# Side-chain replacements in a nanobody against OLC1v1015554C1

The target is OLC1v1015554C1 from Oldenlandia corymbosa var. corymbosa.

Target sequence: MKMAMPKFEISFASSAQSVWMLILTLYFLAAGNGSMAVTMDAYLVFIDQPNGQEIMPFAVQILSSVLDSPTAAVKAIEYVQTFTGPGFSAVLTRDQASQLQSQPGVLSVEKTKKFSLD

Starting nanobody, numbered sequentially: QVQLQESGGGLVQAGGSLRLTCALSERVSSNYMLGWFRQPPGKEREFVASLILSLGFIHYTDSVKGRFTISRDNAENTLYLQMNSLKTEDTAVYYCAAIYLSNSRTRPYEEYWGQGTQVTVSS

Predicted structure:
Amino acid sequence: MKMAMPKFEISFASSAQSVWMLILTLYFLAAGNGSMAVTMDAYLVFIDQPNGQEIMPFAVQILSSVLDSPTAAVKAIEYVQTFTGPGFSAVLTRDQASQLQSQPGVLSVEKTKKFSLD
Amino acid sequence: QVQLQESGGGLVQAGGSLRLTCALSERVSSNYMLGWFRQPPGKEREFVASLILSLGFIHYTDSVKGRFTISRDNAENTLYLQMNSLKTEDTAVYYCAAIYLSNSRTRPYEEYWGQGTQVTVSS
Repeated sequence: MKMAMPKFEISFASSAQSVWMLILTLYFLAAGNGSMAVTMDAYLVFIDQPNGQEIMPFAVQILSSVLDSPTAAVKAIEYVQTFTGPGFSAVLTRDQASQLQSQPGVLSVEKTKKFSLD
Repeated sequence: QVQLQESGGGLVQAGGSLRLTCALSERVSSNYMLGWFRQPPGKEREFVASLILSLGFIHYTDSVKGRFTISRDNAENTLYLQMNSLKTEDTAVYYCAAIYLSNSRTRPYEEYWGQGTQVTVSS
């Protein structure tokens, strides 16, 4: 068996399903009037991080309750950070971000301001 | 780098039980999430169960809650899926996976997959 090129074969089976969902979402945004399309924005999520635990596993745990799978959770995360407090940035729908606010371990959820528009 | 091999699949009557085993080629660090996925006939692969090692956090898809149990034996580098009260809709190829989780922005995650084991639930 070829060694499945383990660095990027996330994109293969599990990634194909997650990528397909993302592609469909982007397709609706690009093609639609926006009224039926699901809009995704970046959100900065501050967390009550357990002592001695890394942010990424905890972020995946939190997002797994809001997204369809832990794989979708991993793909939604843009970055983790500690500068203003432990947290992560994730690309989410408004409904998903709203659900996050009630999740154990979430201190706040803030929509990230996009660059200035035209 | 880590290789995974599933076993324990087979044919079972509805209402029955099976225990799937996933052997990992090496011990993985606590930065891993381990999981089970399945691909029903004619459908895309779907999530079943996961275990985030550093947190001891377990997550199940809704359709298997209360019937399936994920567990592991760290000494044997083995992940298990105990499947009880099996239904015909549980028929699928079952895959185990190891997903490396990292705070690194250049390598935030990496996935390793097994080759799958067939589970067939007859009515």

All structures and binding effects here are computed, not measured.

## Step 1: I99V and E110K

I99V and E110K modify the binder's CDR3, and its predicted affinity for the target falls. Ile99 only grazes the target's Thr71, and Glu110 has no steady partner. Valine shortens one side chain and lysine reverses the other's charge. The variant cannot be placed confidently, and the sparse original contacts do not explain why. The starting design remains the current lead.

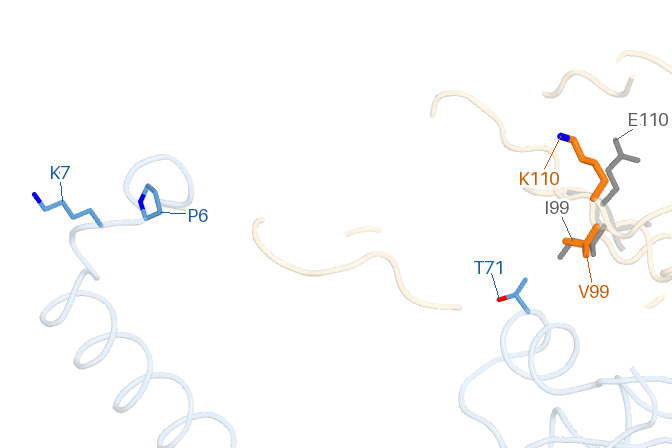
E110K and I99V with target Pro6, Lys7 and Thr71; old side chains are gray, new ones orange and target residues blue. Each close-up shows one of several predicted models, with close polar atoms joined by dashes; the text counts only contacts that most of the models share.

## Step 2: L101G, Y109D and E110Q

In our computational screen, L101G, Y109D and E110Q are predicted to weaken binding greatly. In CDR3, Leu101 rests on the target's helical Pro57 and Val60, and Tyr109 on its Ile10 and Val74. Glycine removes one side chain, aspartate exchanges a ring for a charge, and glutamine neutralizes the unpaired Glu110. No reliable pose emerges, plausibly because hydrophobic packing is lost. None is kept.

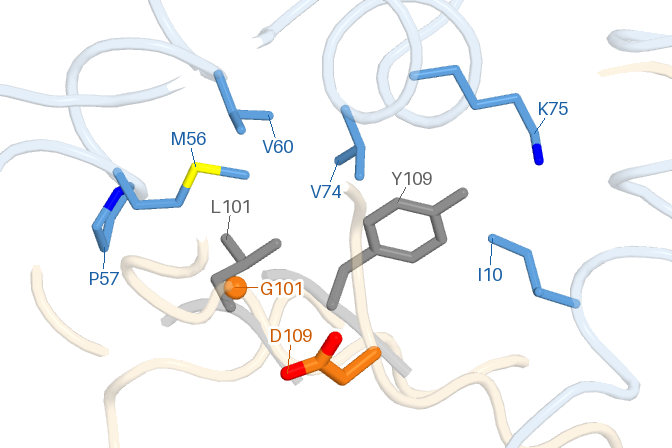
L101G and Y109D laid onto the earlier pose, with target Ile10, Pro57, Val60 and Val74.

## Step 3: S50G and S102N

The predicted effect of S50G and S102N is that binding gets weaker. Ser50 in CDR2 lies against the target's Pro70, while Ser102 in CDR3 just brushes its Met56. Glycine may give up the proline contact and loosen the backbone, and asparagine needs more room than serine. The variant's placement is uncertain, and the current lead stands.

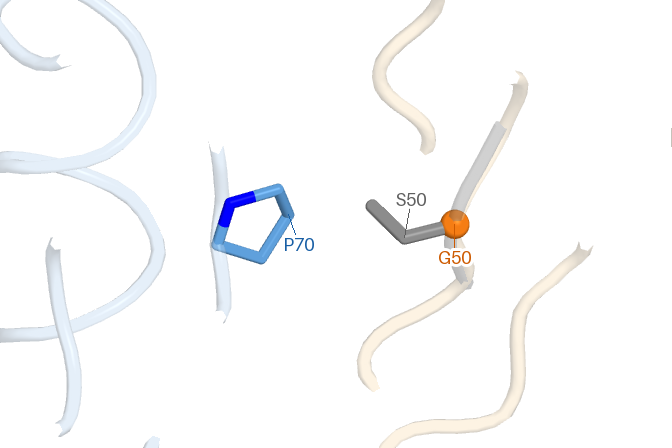
S50G laid onto the earlier pose, with target Pro70.

## Step 4: S102Y and Y109Q

With S102Y and Y109Q in CDR3, the binder's computed affinity falls. Tyrosine adds bulk at Ser102, beside the target's Met56, while glutamine removes the ring that meets its Ile10 and Val74. Crowding or lost nonpolar contact could explain the result, but no dependable pose is available to distinguish them. Both are dropped.

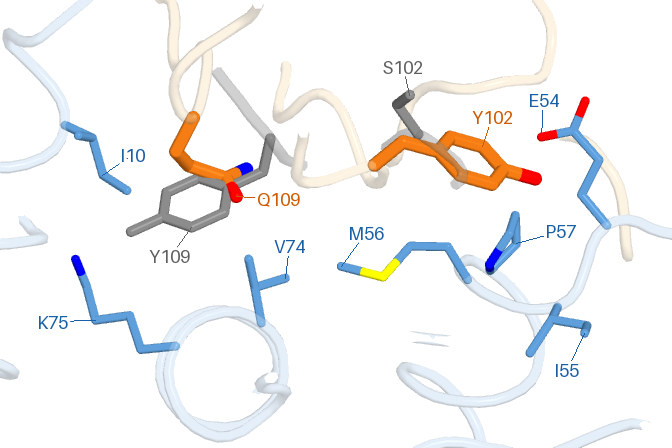
Y109Q and S102Y laid onto the earlier pose, with target Ile10, Met56 and Val74.

## Step 5: L55I, T106V and E111D

Our screen predicts that L55I, T106V and E111D strengthen binding. In CDR2, Leu55 contacts the target's Gln53, Pro57, Phe58 and Gln61. Isoleucine, equally hydrophobic but branched nearer the backbone, keeps the helical partners and releases the loop residue Gln53. In CDR3, position 106 has no steady contact before or after, and the shorter Asp111 loses Glu111's faint touch on target Ile10.

The pose shifts. The binder's Phe57 gains target Ser64 and its Asn103 gains Glu54, while its Ile52 leaves Gln61 and its Tyr109 leaves Val74. This reseating may underlie the gain, though no replacement can be credited alone. All three enter the current lead.

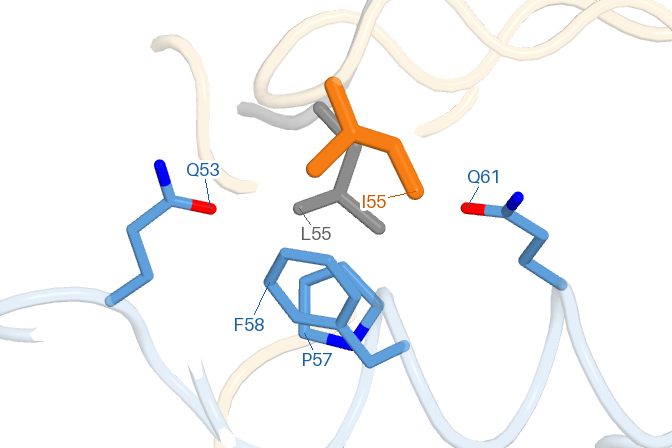
L55I with target Gln53, Pro57, Phe58 and Gln61.

## Step 6: L101K and R105M

L101K and R105M are expected to make binding much weaker. The binder's Leu101 now covers target Met56, Pro57 and Val60, and its Arg105 skims Met56 and Val74. Lysine would bring a charge onto a nonpolar patch, where shedding water is costly, while methionine removes a charge nearby. The model finds no convincing arrangement, and neither is retained.

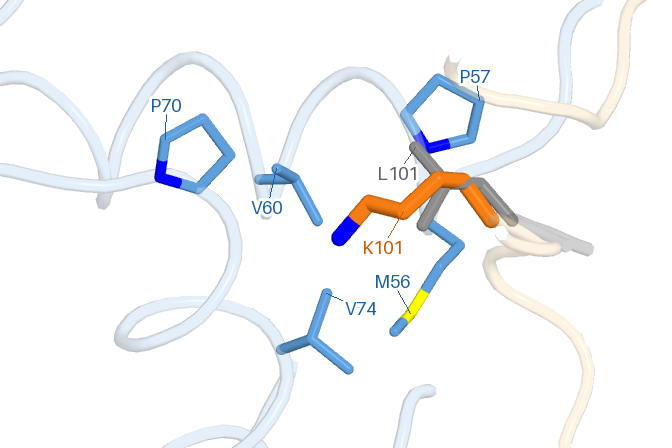
L101K laid onto the earlier pose, with target Met56, Pro57 and Val60.

## Step 7: I52S, H59N and D111Y

The binder receives I52S, H59N and D111Y, and its predicted affinity falls sharply. In CDR2, Ile52 sits on the target's Pro57 and Val60, and His59 on its Ser64 and Pro70. Both become smaller, while Asp111, which lacks a steady partner, becomes aromatic. The pose is unresolved. Serine would cover a nonpolar surface poorly, but its share of the loss is unknown. The current lead is unchanged.

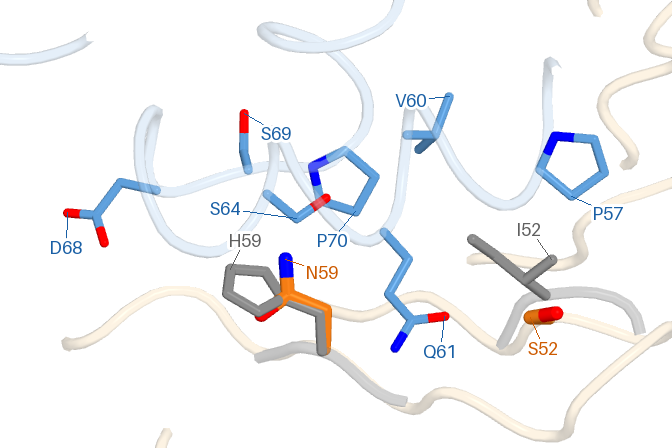
H59N and I52S laid onto the earlier pose, with target Pro57, Val60, Ser64 and Pro70.

## Step 8: I55W and F57W

In the screen, I55W and F57W are predicted to weaken binding greatly. The binder's Ile55 and Phe57 lie along a target helix, the first against Pro57, Phe58 and Gln61, the second against Gln61 and Ser64. Two neighboring tryptophans may be too bulky here, although the modelled complex is too uncertain to show that. Both are discarded.

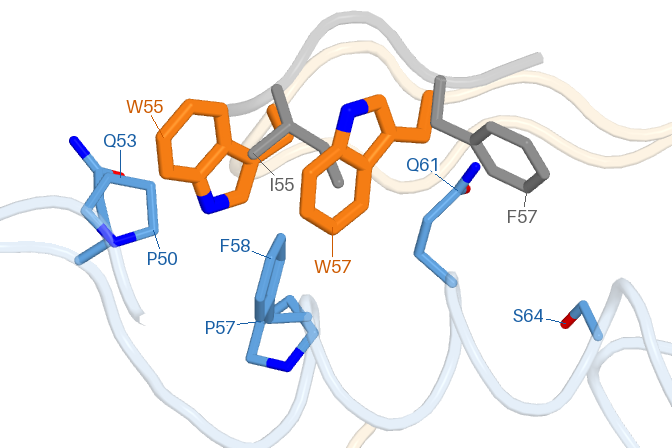
I55W and F57W with target Pro57, Phe58, Gln61 and Ser64.

## Step 9: S50Y, F57Q and D111V

The predicted effect of S50Y, F57Q and D111V is much weaker binding. The binder's Ser50, now only grazing target Pro70, becomes a large ring. Its Phe57 trades a flat face against Gln61 and Ser64 for a flexible amide, and its unpaired Asp111 loses its charge. No trustworthy pose results, perhaps through crowding or lost packing in CDR2. The current lead stays.

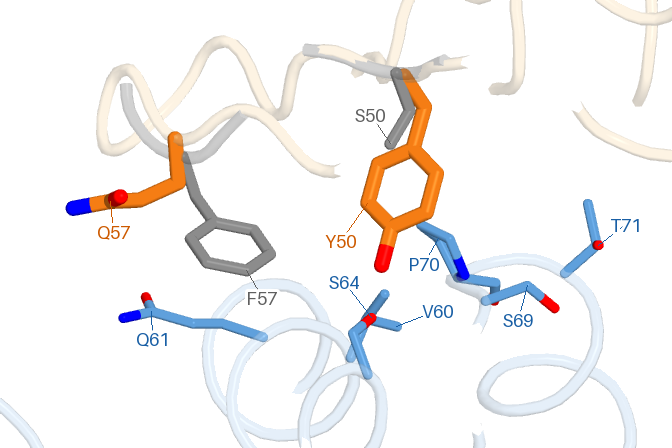
F57Q and S50Y laid onto the earlier pose, with target Gln61, Ser64 and Pro70.

## Step 10: I55P and N103F

Through I55P and N103F the binder changes in CDR2 and CDR3, and its modelled affinity drops steeply. Its Asn103 makes backbone-mediated hydrogen bonds with target Glu54, Ile55 and Met56, and touches Val80 on a strand. Phenylalanine's side chain cannot hydrogen-bond, and proline may distort the binder loop that meets target Pro57, Phe58 and Gln61. Either could explain the lack of a settled pose. Neither is kept.

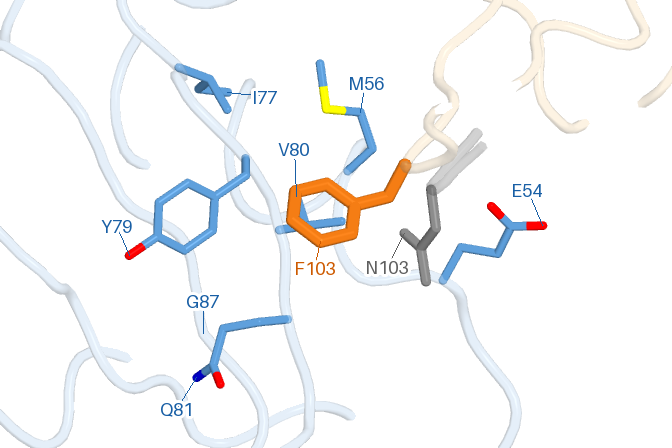
N103F laid onto the earlier pose, with target Glu54, Met56 and Val80.

## Step 11: S54L, I55H and H59W

In our screen, S54L, I55H and H59W, all in CDR2, are predicted to weaken binding sharply. Leucine enlarges Ser54, which only brushes target Pro57. Histidine puts a polar ring where Ile55 meets Pro57 and Phe58, and tryptophan enlarges His59 beside Ser64 and Pro70. The variant has no clear placement, possibly because the loop no longer fits the helix. All are set aside.

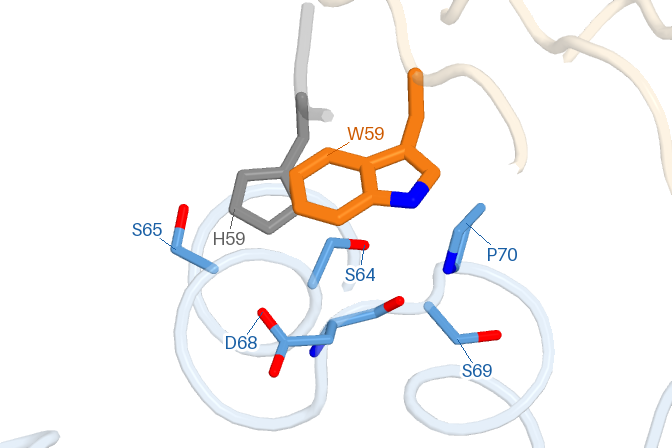
H59W with target Ser64, Asp68, Ser69 and Pro70.

## Step 12: F57L and L101V

F57L and L101V are expected to leave binding much weaker. Both keep the binder hydrophobic, but leucine lacks Phe57's flat face against target Gln61 and Ser64, and valine has less reach than Leu101 toward Met56, Pro57 and Val60. The pose becomes unreliable, suggesting that shape matters as well as hydrophobicity at one or both sites. The current lead holds.

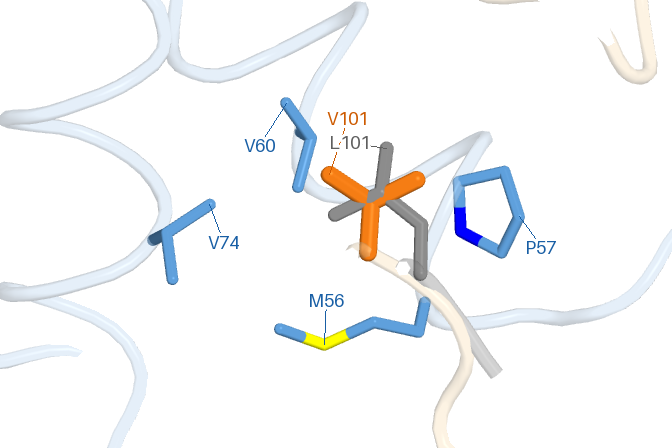
L101V with target Met56, Pro57, Val60 and Val74.

## Step 13: H59N and N103D

With H59N and N103D, the binder's predicted affinity rises sharply. The pose shifts, and Asn59 only grazes target Ser64, where His59 rested on Ser64 and Pro70. Asp103 preserves asparagine's shape, its hydrogen bonds with target Glu54, Ile55 and Met56, and its contact with Val80.

Backbone NH groups at the start of a helix often welcome a carboxylate, so aspartate may suit this site despite the nearby like charge of Glu54. That is an inference, since neither replacement is tested alone. The presence of H59N here also suggests that step 7's loss depended on its companions. Both join the current lead.

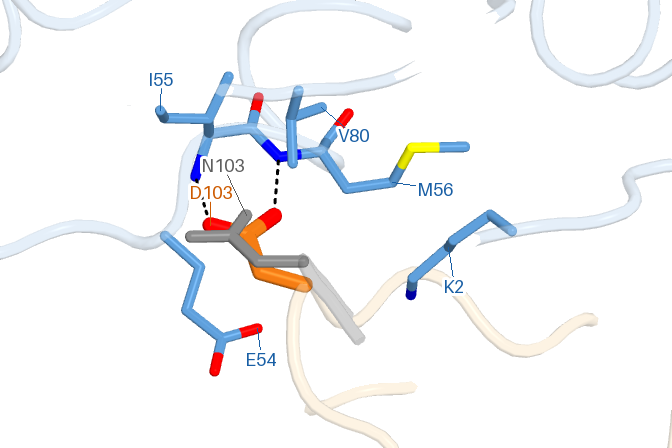
N103D with target Glu54, Ile55, Met56 and Val80.

## Step 14: S50L and L101Y

In our screen, S50L and L101Y are predicted to weaken binding greatly. Leucine adds bulk where the binder's Ser50 skims target Pro70, and tyrosine puts a long, rigid ring where its Leu101 meets Met56 and Val60. The complex cannot be modelled with confidence, perhaps because one or both sites lack room. Neither goes forward.

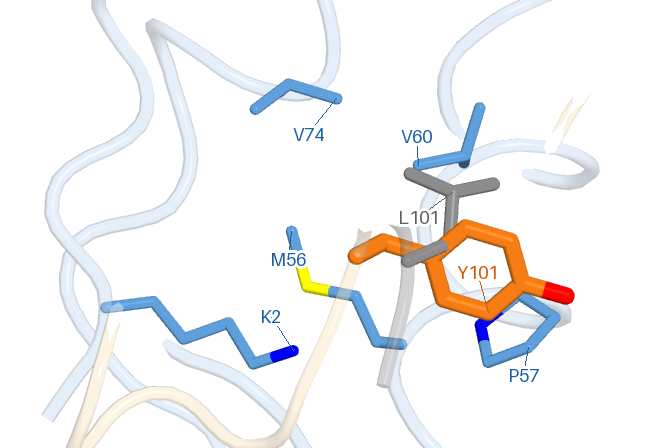
L101Y laid onto the earlier pose, with target Met56, Pro57 and Val60.

## Step 15: S50G, F57W and D103E

The expected effect of S50G, F57W and D103E is that binding gets far weaker. The binder loses its small side chain near target Pro70 and enlarges its ring against Gln61 and Ser64. Glutamate keeps Asp103's charge but may overreach the backbone of target Ile55 and Met56. With no secure pose and three changes, the cause remains open. The current lead is retained.

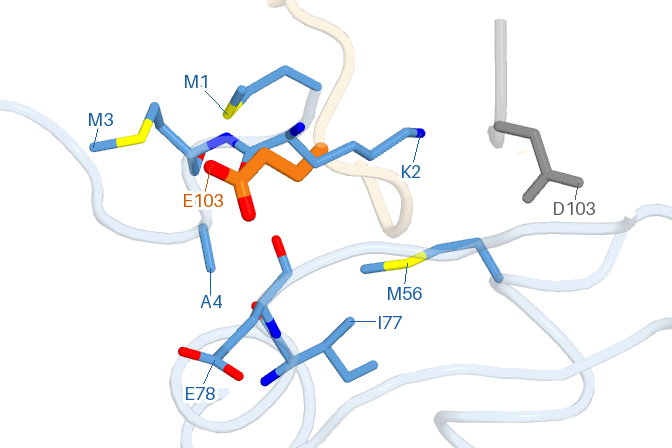
D103E laid onto the earlier pose, with target Lys2, Met56 and Ile77.

## Step 16: Y100R and R107G

Y100R and R107G modify CDR3, and the binder's computed affinity rises. Neither position has a steady target contact before or after, but the binder's Arg105 now settles against target Val74. Moving a positive charge and adding a flexible glycine may reshape the loop, though direct contacts do not explain the gain. Both are kept.

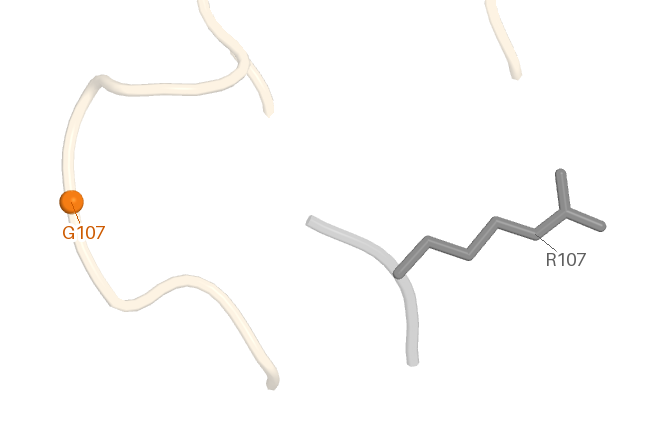
R107G, with the old binder laid onto the new pose and no target residue close enough to draw.

## The final design

The best design carries L55I, H59N, Y100R, N103D, T106V, R107G and E111D. It is predicted to bind far better than the start, with a confidently modelled interface.

Final sequence: QVQLQESGGGLVQAGGSLRLTCALSERVSSNYMLGWFRQPPGKEREFVASLILSIGFINYTDSVKGRFTISRDNAENTLYLQMNSLKTEDTAVYYCAAIRLSDSRVGPYEDYWGQGTQVTVSS

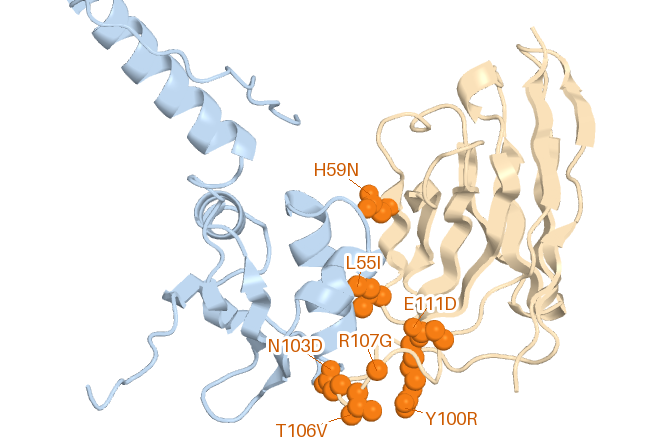
The final complex, with the target pale blue, the binder pale orange and side chains that differ from the start as orange spheres.

## What the target wants from a binder

The predictions favor nonpolar cover for the target helix from Met56 to Ser64: binder Ile52 on Pro57 and Val60, Leu101 on Met56, Pro57 and Val60, Ile55 on Pro57, Phe58 and Gln61, and Phe57 on Gln61 and Ser64. The binder's Met33 and framework Phe37 and Phe47 cover the target's Ser69 to Thr71.

At the start of that helix, they favor short polar side chains, with binder Asp103 hydrogen-bonding to the backbone and Ser102 to target Glu54. Binder Arg105 adds packing on Val74, and the small Asn59 is accommodated.

They disfavor variants that shrink, enlarge or charge binder Leu101, replace Phe57 or Ser50, put a ring at 55, or put a longer side chain at 103. Every replacement was tested in combination, so these preferences are inferred from sets of changes.